A tyrosine sits on a helix of the target, the bacterial SseB protein N-terminal domain-containing protein, in a site that mixes hydrophobic side chains with many acidic ones. The binder is a nanobody, numbered sequentially along its chain rather than by an antibody scheme.

Target sequence: MDFDQLVAEAQFGQSKTGEHALWKAALTLDRWYFLGAGQDDDVEPMFAQHDGKTHLLAFTDEDRAQAMAEQLEQRSGSRPAILHMDVPDAIDYLRVLDEDGQVAGVHFNNGAHAFGESLVNIIEMSKRYRG

Starting nanobody: QVQLVETGGGLVQAGGSLRLSCAASGRTISTFTMAWFRQAPGTEREFVALIDKDGDASYADSVKGRFVISRDNDKNMAYLQMNSLKSEDTAIYYCGARVAFGGTQGRRADKIHYWGQGTQVTVSS

Predicted starting complex, target first:
């Protein structure tokens, strides 16, 4: 699945069909990937600020997570770990974040083809596409 | 939302045994790491045991060989079998649940996503 193309099609057409295709693809993946800060039992997923709000930083595949980890290592001298979750487990984690109230959404894939959505909307879409 | 309710606490003589139960509702525990923590008056909540979604268990040094954690996903339950109890084991015992990332555990209280209300265990000499 080419998420860069799905993002481009969703943005270019500005249509509900393109947005549905993008999110259906993301939500029907086997797993999502994350960056981990800290070591051992202290490892936490990394978050980012977008429009002044905290978002969970996520990736649709391991190669994209590794590329971001390399960029961060070049800036800071420390390479984040790569974490993963099966998507149903990730949705459970989004429910935890939503209940806590400190995280606004998820930001996928960082960079030119990044895409994101609020926690509530992703959880709601997951009911449609994964049942 | 996951709700956790502990049962099985009580008064027991030193050297005795108790089995604590943690009933979960709201969602299945099959995706969660389940844990037990305890808190004595004037102390912070301390890790006792955990069991991950694959059934692999981990224990605090102070309870190794005496306590056994287990889970039954079909009944949506976690358990703590406590043997050879000592007065130092007197505490409120809390069941906890967390969503785990690959490569991480949940031995720290601040990593627990859901807590029960606790059950008192008192070990008399």
């Amino acid at each position: 699945m080419d998420f860069d193309q799905l993002v481009a099609e969703a943005q270019f057409g500005q249509s509900k069909t393109g947005e549905h295709a993008l999110w259906k693809a993301a939500l029907t993946l086997d797993r999502w990937y994350f960056l981990g800060a800290g070591q051992d039992d202290d490892v936490e997923p990394m978050f980012a600020q977008h429009d002044g709000k905290t978002h969970l930083l996520a990736f649709t595949d391991e190669d994209r997570a590794q590329a971001m980890a390399e960029q961060l290592e070049q800036r800071s001298g420390s390479r984040p770990a790569i974490l993963h979750m099966d998507v149903p487990d990730a949705i459970d984690y989004l429910r935890v974040l939503d209940e806590d109230g400190q995280v606004a959404g998820v930001h996928f894939n960082n960079g030119a083809h990044a895409f994101g959505e609020s926690l509530v909307n992703i959880i709601e879409m997951s009911k449609r596409y994964r049942g | 939302q996951v709700q956790l309710v502990e049962t099985g606490g009580g008064l027991v003589q030193a050297g005795g045994s108790l089995r604590l139960s943690c009933a979960a509702s709201g969602r299945t525990i099959s995706t969660f790491t389940m844990a037990w923590f305890r808190q004595a008056p004037g102390t912070e909540r301390e890790f006792v045991a955990l069991i991950d979604k694959d059934g692999d268990a981990s224990y605090a040094d102070s309870v190794k060989g005496r306590f056994v954690i287990s889970r039954d996903n079909d009944k949506n339950m976690a358990y703590l079998q406590m043997n050879s109890l000592k007065s130092e084991d007197t505490a409120i015992y809390y069941c906890g649940a967390r969503v785990a990332f690959g490569g991480t555990q949940g031995r720290r209280a601040d990593k627990i996503h859901y807590w029960g209300q606790g059950t008192q265990v008192t070990v008399s000499s």

All structures and outcomes here come from computed predictions of the interface, and none has been confirmed by experiment. Each trial mutates the baseline, meaning the best binder so far.

Trial 1. What does K53N do in the binder's CDR2?

Prediction: It is expected to hurt. Binder K53 forms a salt bridge with target D89, and the mutant has no reliable modelled position. Neutral asparagine probably cannot replace that attraction, so lysine stays.

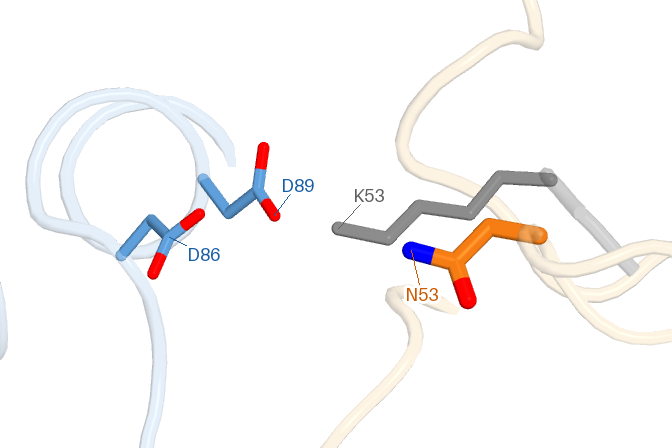
K53N near target D86 and D89, with the old side chain gray, the new one orange and target residues blue. Here and below, any dashes link polar atoms that lie close in one sampled model; the discussion ignores those that don't recur across predictions.

Trial 2. How does F32L in CDR1 fare with F101D and H113T in CDR3?

Prediction: The trio ranks far lower. Binder F32 rests on target D92, binder F101 on target P45, L83, M85 and Y93, and binder H113 on target Y93 and V96. The mutant cannot be placed with confidence. A carboxylate in the hydrophobic patch is a plausible cause, though no mutation is isolated.

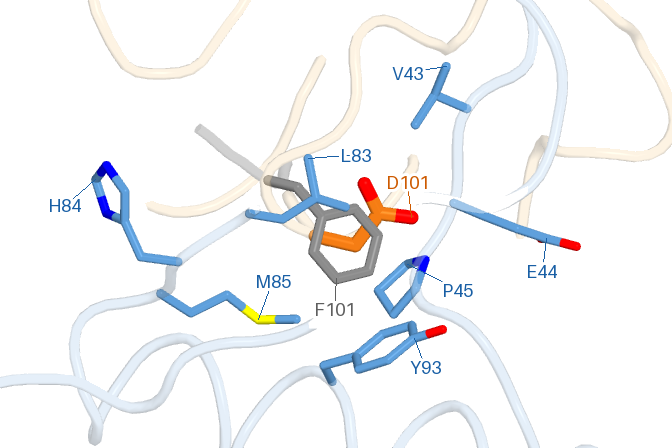
F101D with target V43, E44, P45, L83, H84, M85 and Y93.

Trial 3. Does Q105D in CDR3 matter?

Prediction: It is predicted to be tolerated, ranking about level. Either side chain only grazes target D41. Binder K111 gains a salt bridge to target D42 without evident benefit, and the baseline stands.

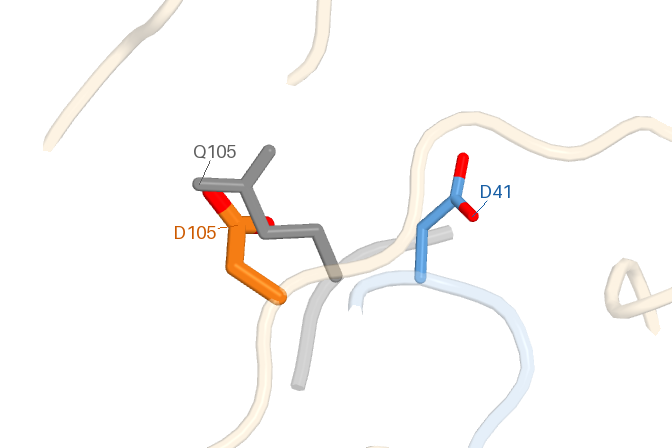
Q105D beside target D41.

Trial 4. What follows from H113V in CDR3?

Prediction: The mutant is inferior by the score. Histidine lies against target Y93 and V96, while the valine version has an uncertain binding geometry. A short, branched side chain may cover these residues less well than a ring.

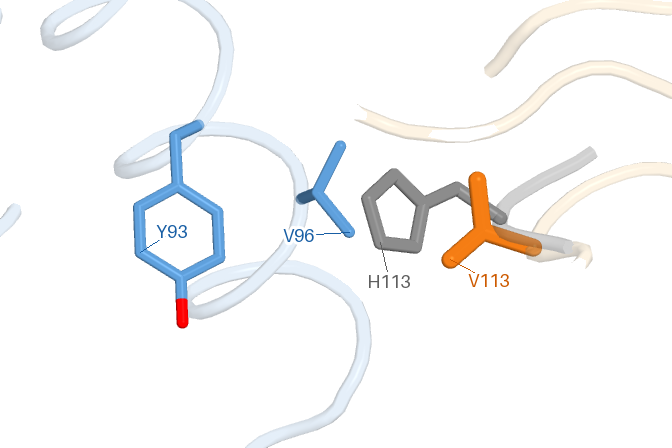
H113V with target Y93 and V96.

Trial 5. What happens when CDR3 takes F101L, K111N and Y114R?

Prediction: The combination is predicted to be harmful. It shrinks the side chain on the hydrophobic patch, removes a salt bridge to target E44, and replaces a tyrosine touching target V96 and E99. No dependable complex emerges, and any of the three could contribute.

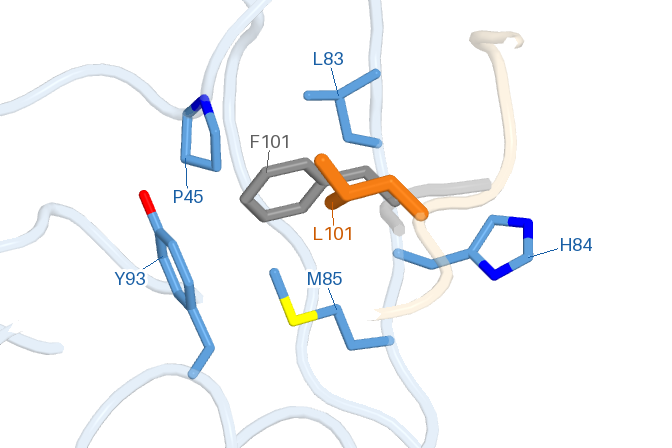
F101L with target P45, L83, H84, M85 and Y93.

Trial 6. How does M34L in CDR1 compare?

Prediction: It is predicted to be harmless, with no real gain. Neither residue makes lasting contact with the target, which probably explains the tie. Methionine stays.

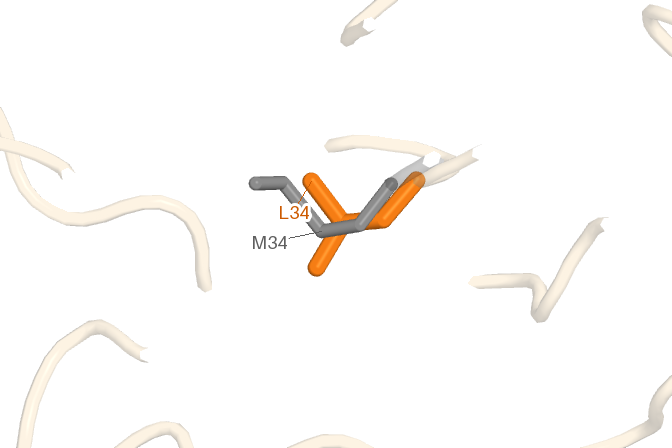
M34L, with no target residue near enough to draw.

Trial 7. What does Y114R do alone?

Prediction: It ranks lower. The binder's tyrosine packs against target V96 and E99 and hydrogen-bonds to the latter. Arginine could in principle pair with that glutamate, yet the mutant's placement is doubtful, suggesting that opposite charge cannot replace the tyrosine's fit.

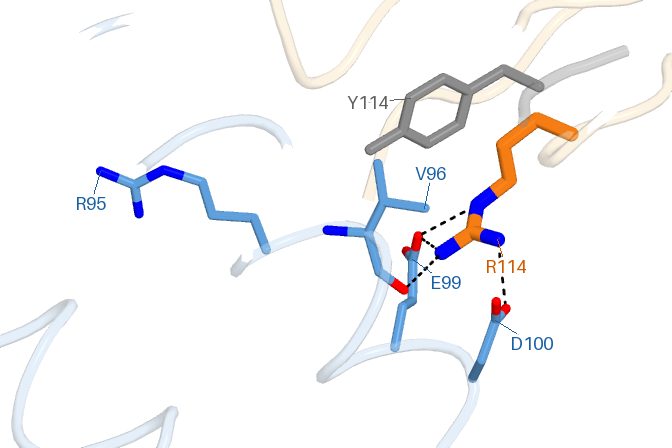
Y114R with target R95, V96, E99 and D100.

Trial 8. What is the effect of R107E in CDR3?

Prediction: The reversal is predicted to be damaging. Binder R107 only brushes target D41, and the mutant yields no trustworthy arrangement, so contacts explain little. Repulsion from the target's acidic loop is one possibility.

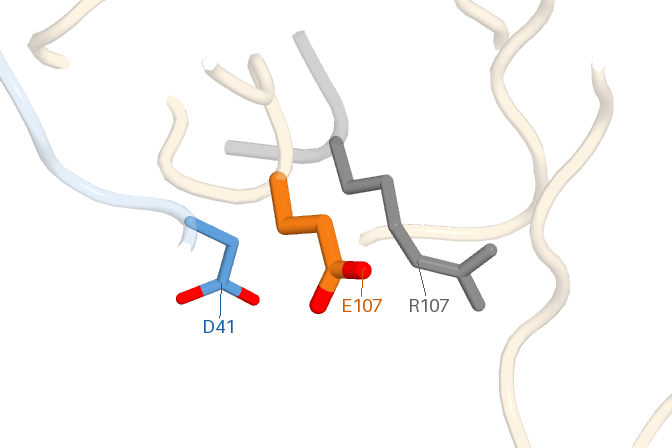
R107E beside target D41.

Trial 9. How does G106T in CDR3 fare?

Prediction: It is far superior by the score and becomes the baseline. Glycine has no stable contact, whereas threonine packs against target D41 and hydrogen-bonds to its backbone, plausibly anchoring CDR3. Elsewhere, binder K111 gains a salt bridge to target D42, while binder T104 loses its packing on target V43.

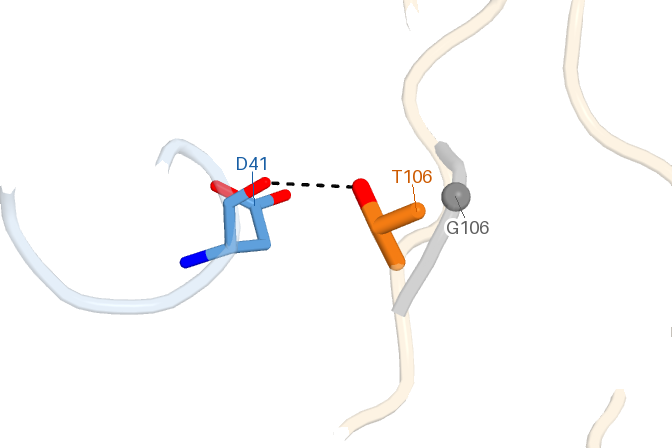
G106T beside target D41.

Trial 10. What comes of T104E, R108K and Y114W, all in CDR3?

Prediction: They are expected to hurt badly. In the baseline, binder T104 skims target L83, binder R108 lies against target D41 and forms a salt bridge with target D42, and binder Y114 bonds to target E99. The mutant's contacts cannot be read reliably. The added acid, shorter cation and bulkier ring are all suspects.

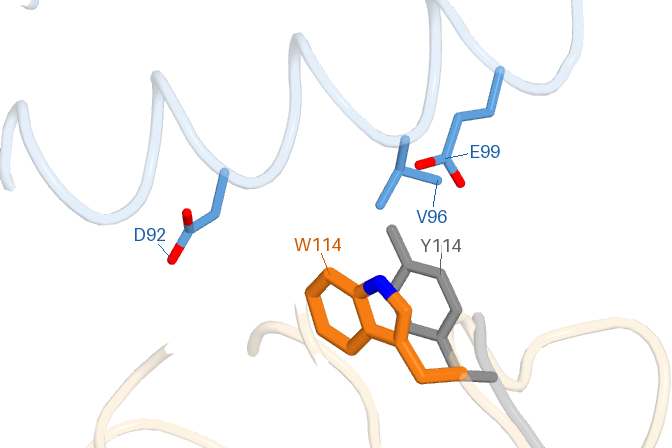
Y114W with target D92, V96 and E99.

Trial 11. What about R27I in CDR1 with G102E and R108M in CDR3?

Prediction: The set is far inferior by the score. Replacing the arginines removes salt bridges to target D92 and D42, and glutamate lands where the binder's backbone hydrogen-bonds to that of target H84. No clear binding mode remains. A more negative binder may suit this acidic site poorly, but the effects cannot be separated.

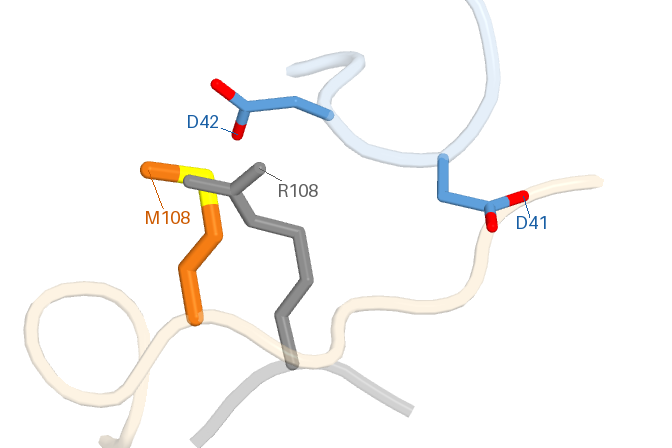
R108M with target D41 and D42.

Trial 12. How does F32H in CDR1 combine with A100S and F101G in CDR3?

Prediction: The result ranks much lower. Binder F32 and A100 make only glancing contact with target D92 and M85, respectively, but binder F101 nestles among target F34, P45, L83, M85 and Y93. Losing that ring is the likeliest cause, although it is not tested alone and the new complex is uncertain.

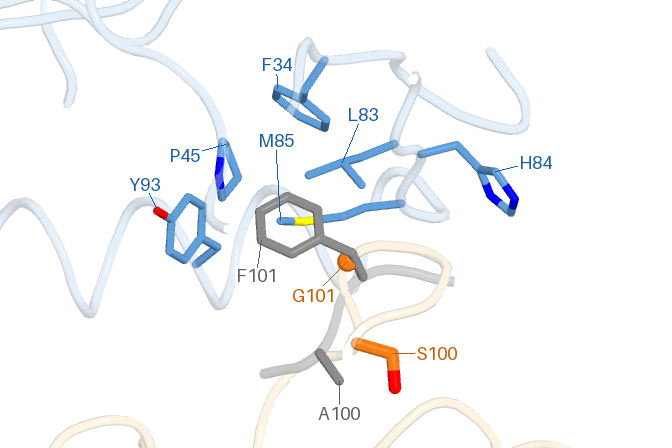
F101G and A100S with target F34, P45, L83, H84, M85 and Y93.

Trial 13. What does Y114N do?

Prediction: It is predicted to be very harmful. The tyrosine's contacts with target V96 and E99 give way to an ill-defined interface. Asparagine can hydrogen-bond, but probably lacks the necessary reach and packing surface.

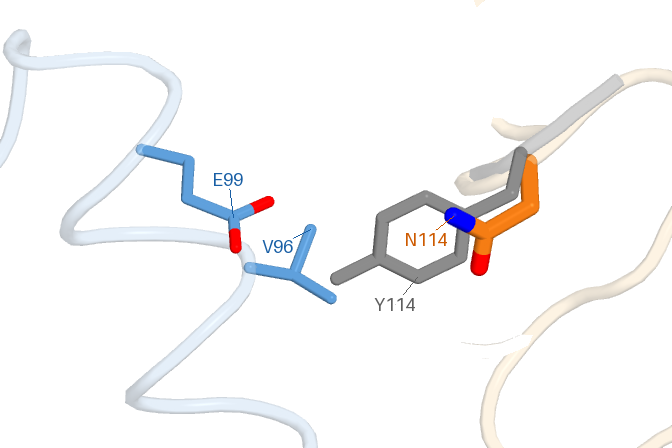
Y114N with target V96 and E99.

Trial 14. What is the effect of T104I?

Prediction: It is predicted to be highly advantageous and joins G106T in the baseline. Threonine hardly meets target L83, whereas isoleucine packs against target V43, likely making better use of the hydrophobic surface. Binder T106 adds a hydrogen bond to target D41. The gain comes despite binder T31 and V99 losing their packing on target D89 and M85, respectively, and binder K53 losing a salt bridge to target D86.

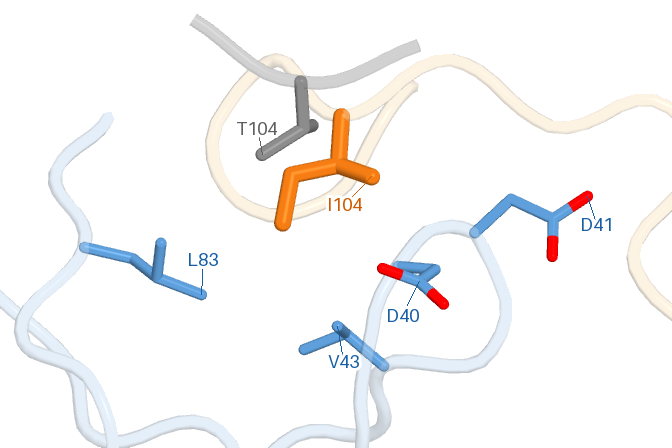
T104I with target D40, D41, V43 and L83.

Trial 15. How does Y114F compare?

Prediction: It ranks far lower. Phenylalanine keeps a ring that could cover target V96 but lacks the hydroxyl for bonding to target E99, and the binder finds no convincing position. With the arginine and asparagine results, this suggests that the ring must hold a hydroxyl in the proper place.

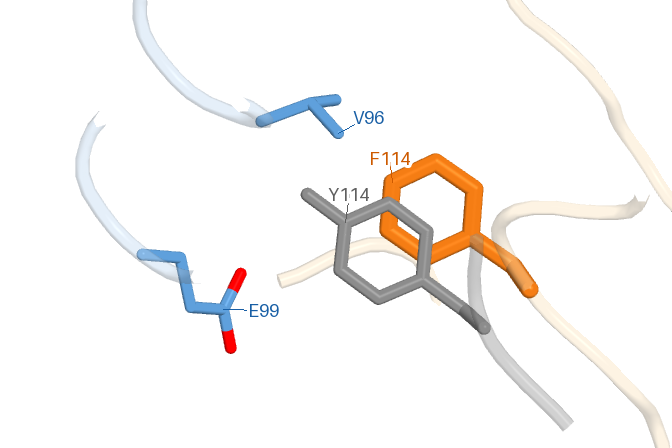
Y114F with target V96 and E99.

Trial 16. What follows from I104K?

Prediction: It is expected to hurt greatly. Isoleucine's packing on target V43 dwindles to faint lysine contacts with target V43 and L83. Binder T106 loses a hydrogen bond to target D41, although binder F101 gains packing on target M85. Despite the nearby acids, this position appears to prefer a nonpolar side chain.

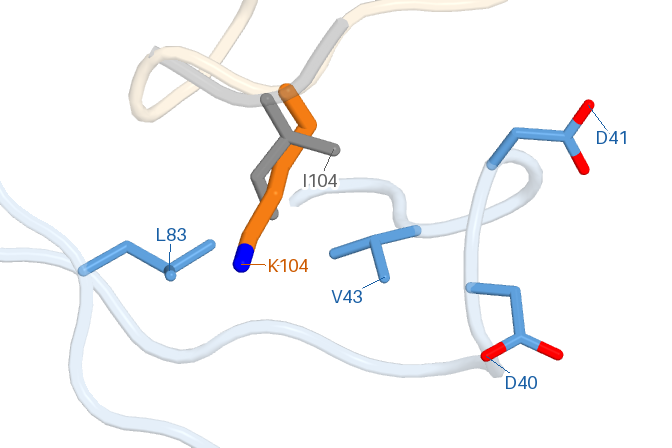
I104K with target D40, D41, V43 and L83.

Trial 17. What happens with T31S in CDR1, S58D in CDR2 and G102T in CDR3?

Prediction: Together they are predicted to be helpful, and all are kept. Binder T31 hydrogen-bonds to target D92, whereas serine bonds to and packs against both target D89 and D92. Binder G102 has only marginal contacts in this baseline, while threonine rests on target H84 and hydrogen-bonds to its backbone. Binder position 58 has no persistent contact either way.

Elsewhere, binder K53 regains its salt bridge to target D86 and leans on target D89, binder V99 returns to target M85, and binder T106 loses a hydrogen bond to target D41. The contacts point toward T31S and G102T, but neither can be credited alone.

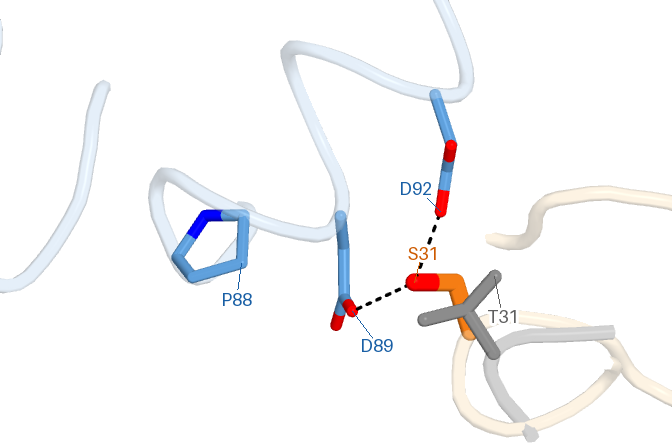
T31S with target P88, D89 and D92.

The best design overall carries T31S, S58D, G102T, T104I and G106T. It ranks far higher than the start, and its interface is predicted with confidence.

Final nanobody: QVQLVETGGGLVQAGGSLRLSCAASGRTISSFTMAWFRQAPGTEREFVALIDKDGDADYADSVKGRFVISRDNDKNMAYLQMNSLKSEDTAIYYCGARVAFTGIQTRRADKIHYWGQGTQVTVSS

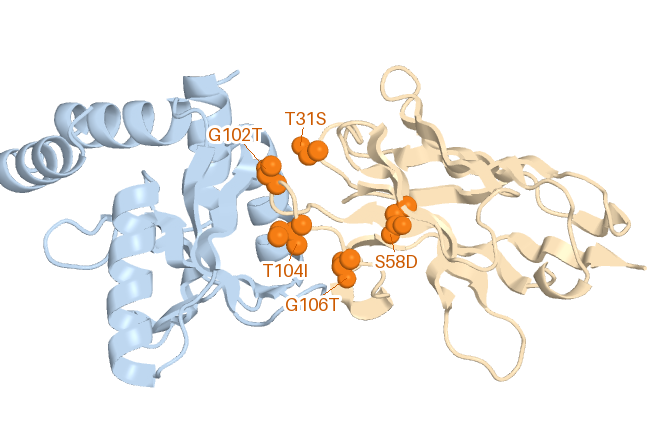
The final complex, with the target pale blue, the binder pale orange and side chains that differ from the start as orange spheres.

For this target, the predictions favor a CDR3 that covers the hydrophobic surface. Binder F101 supplies an aromatic ring among target F34, P45, L83, M85 and Y93, supported by binder V99 and H113. Binder position 104 does best as isoleucine, which finally rests on target L83, and binder position 114 as tyrosine, covering target V96 and bonding to target E99.

Around this core, they favor small hydroxyl side chains: clearly binder T106 against target D41, and more tentatively binder S31 against target D89 and D92 and binder T102 against target H84. Positive side chains meet the acids, with binder R27 at target D92, binder K53 at target D86 and D89, binder R108 at target D42, and binder K111 at target D42 and E44, though only binder K53 is tested alone.

In the binder, the predictions argue against lysine at 104, valine at 113, charge reversal at 107 and replacing K53 or Y114. The combined trials also caution against giving up the F101 ring or the salt bridges.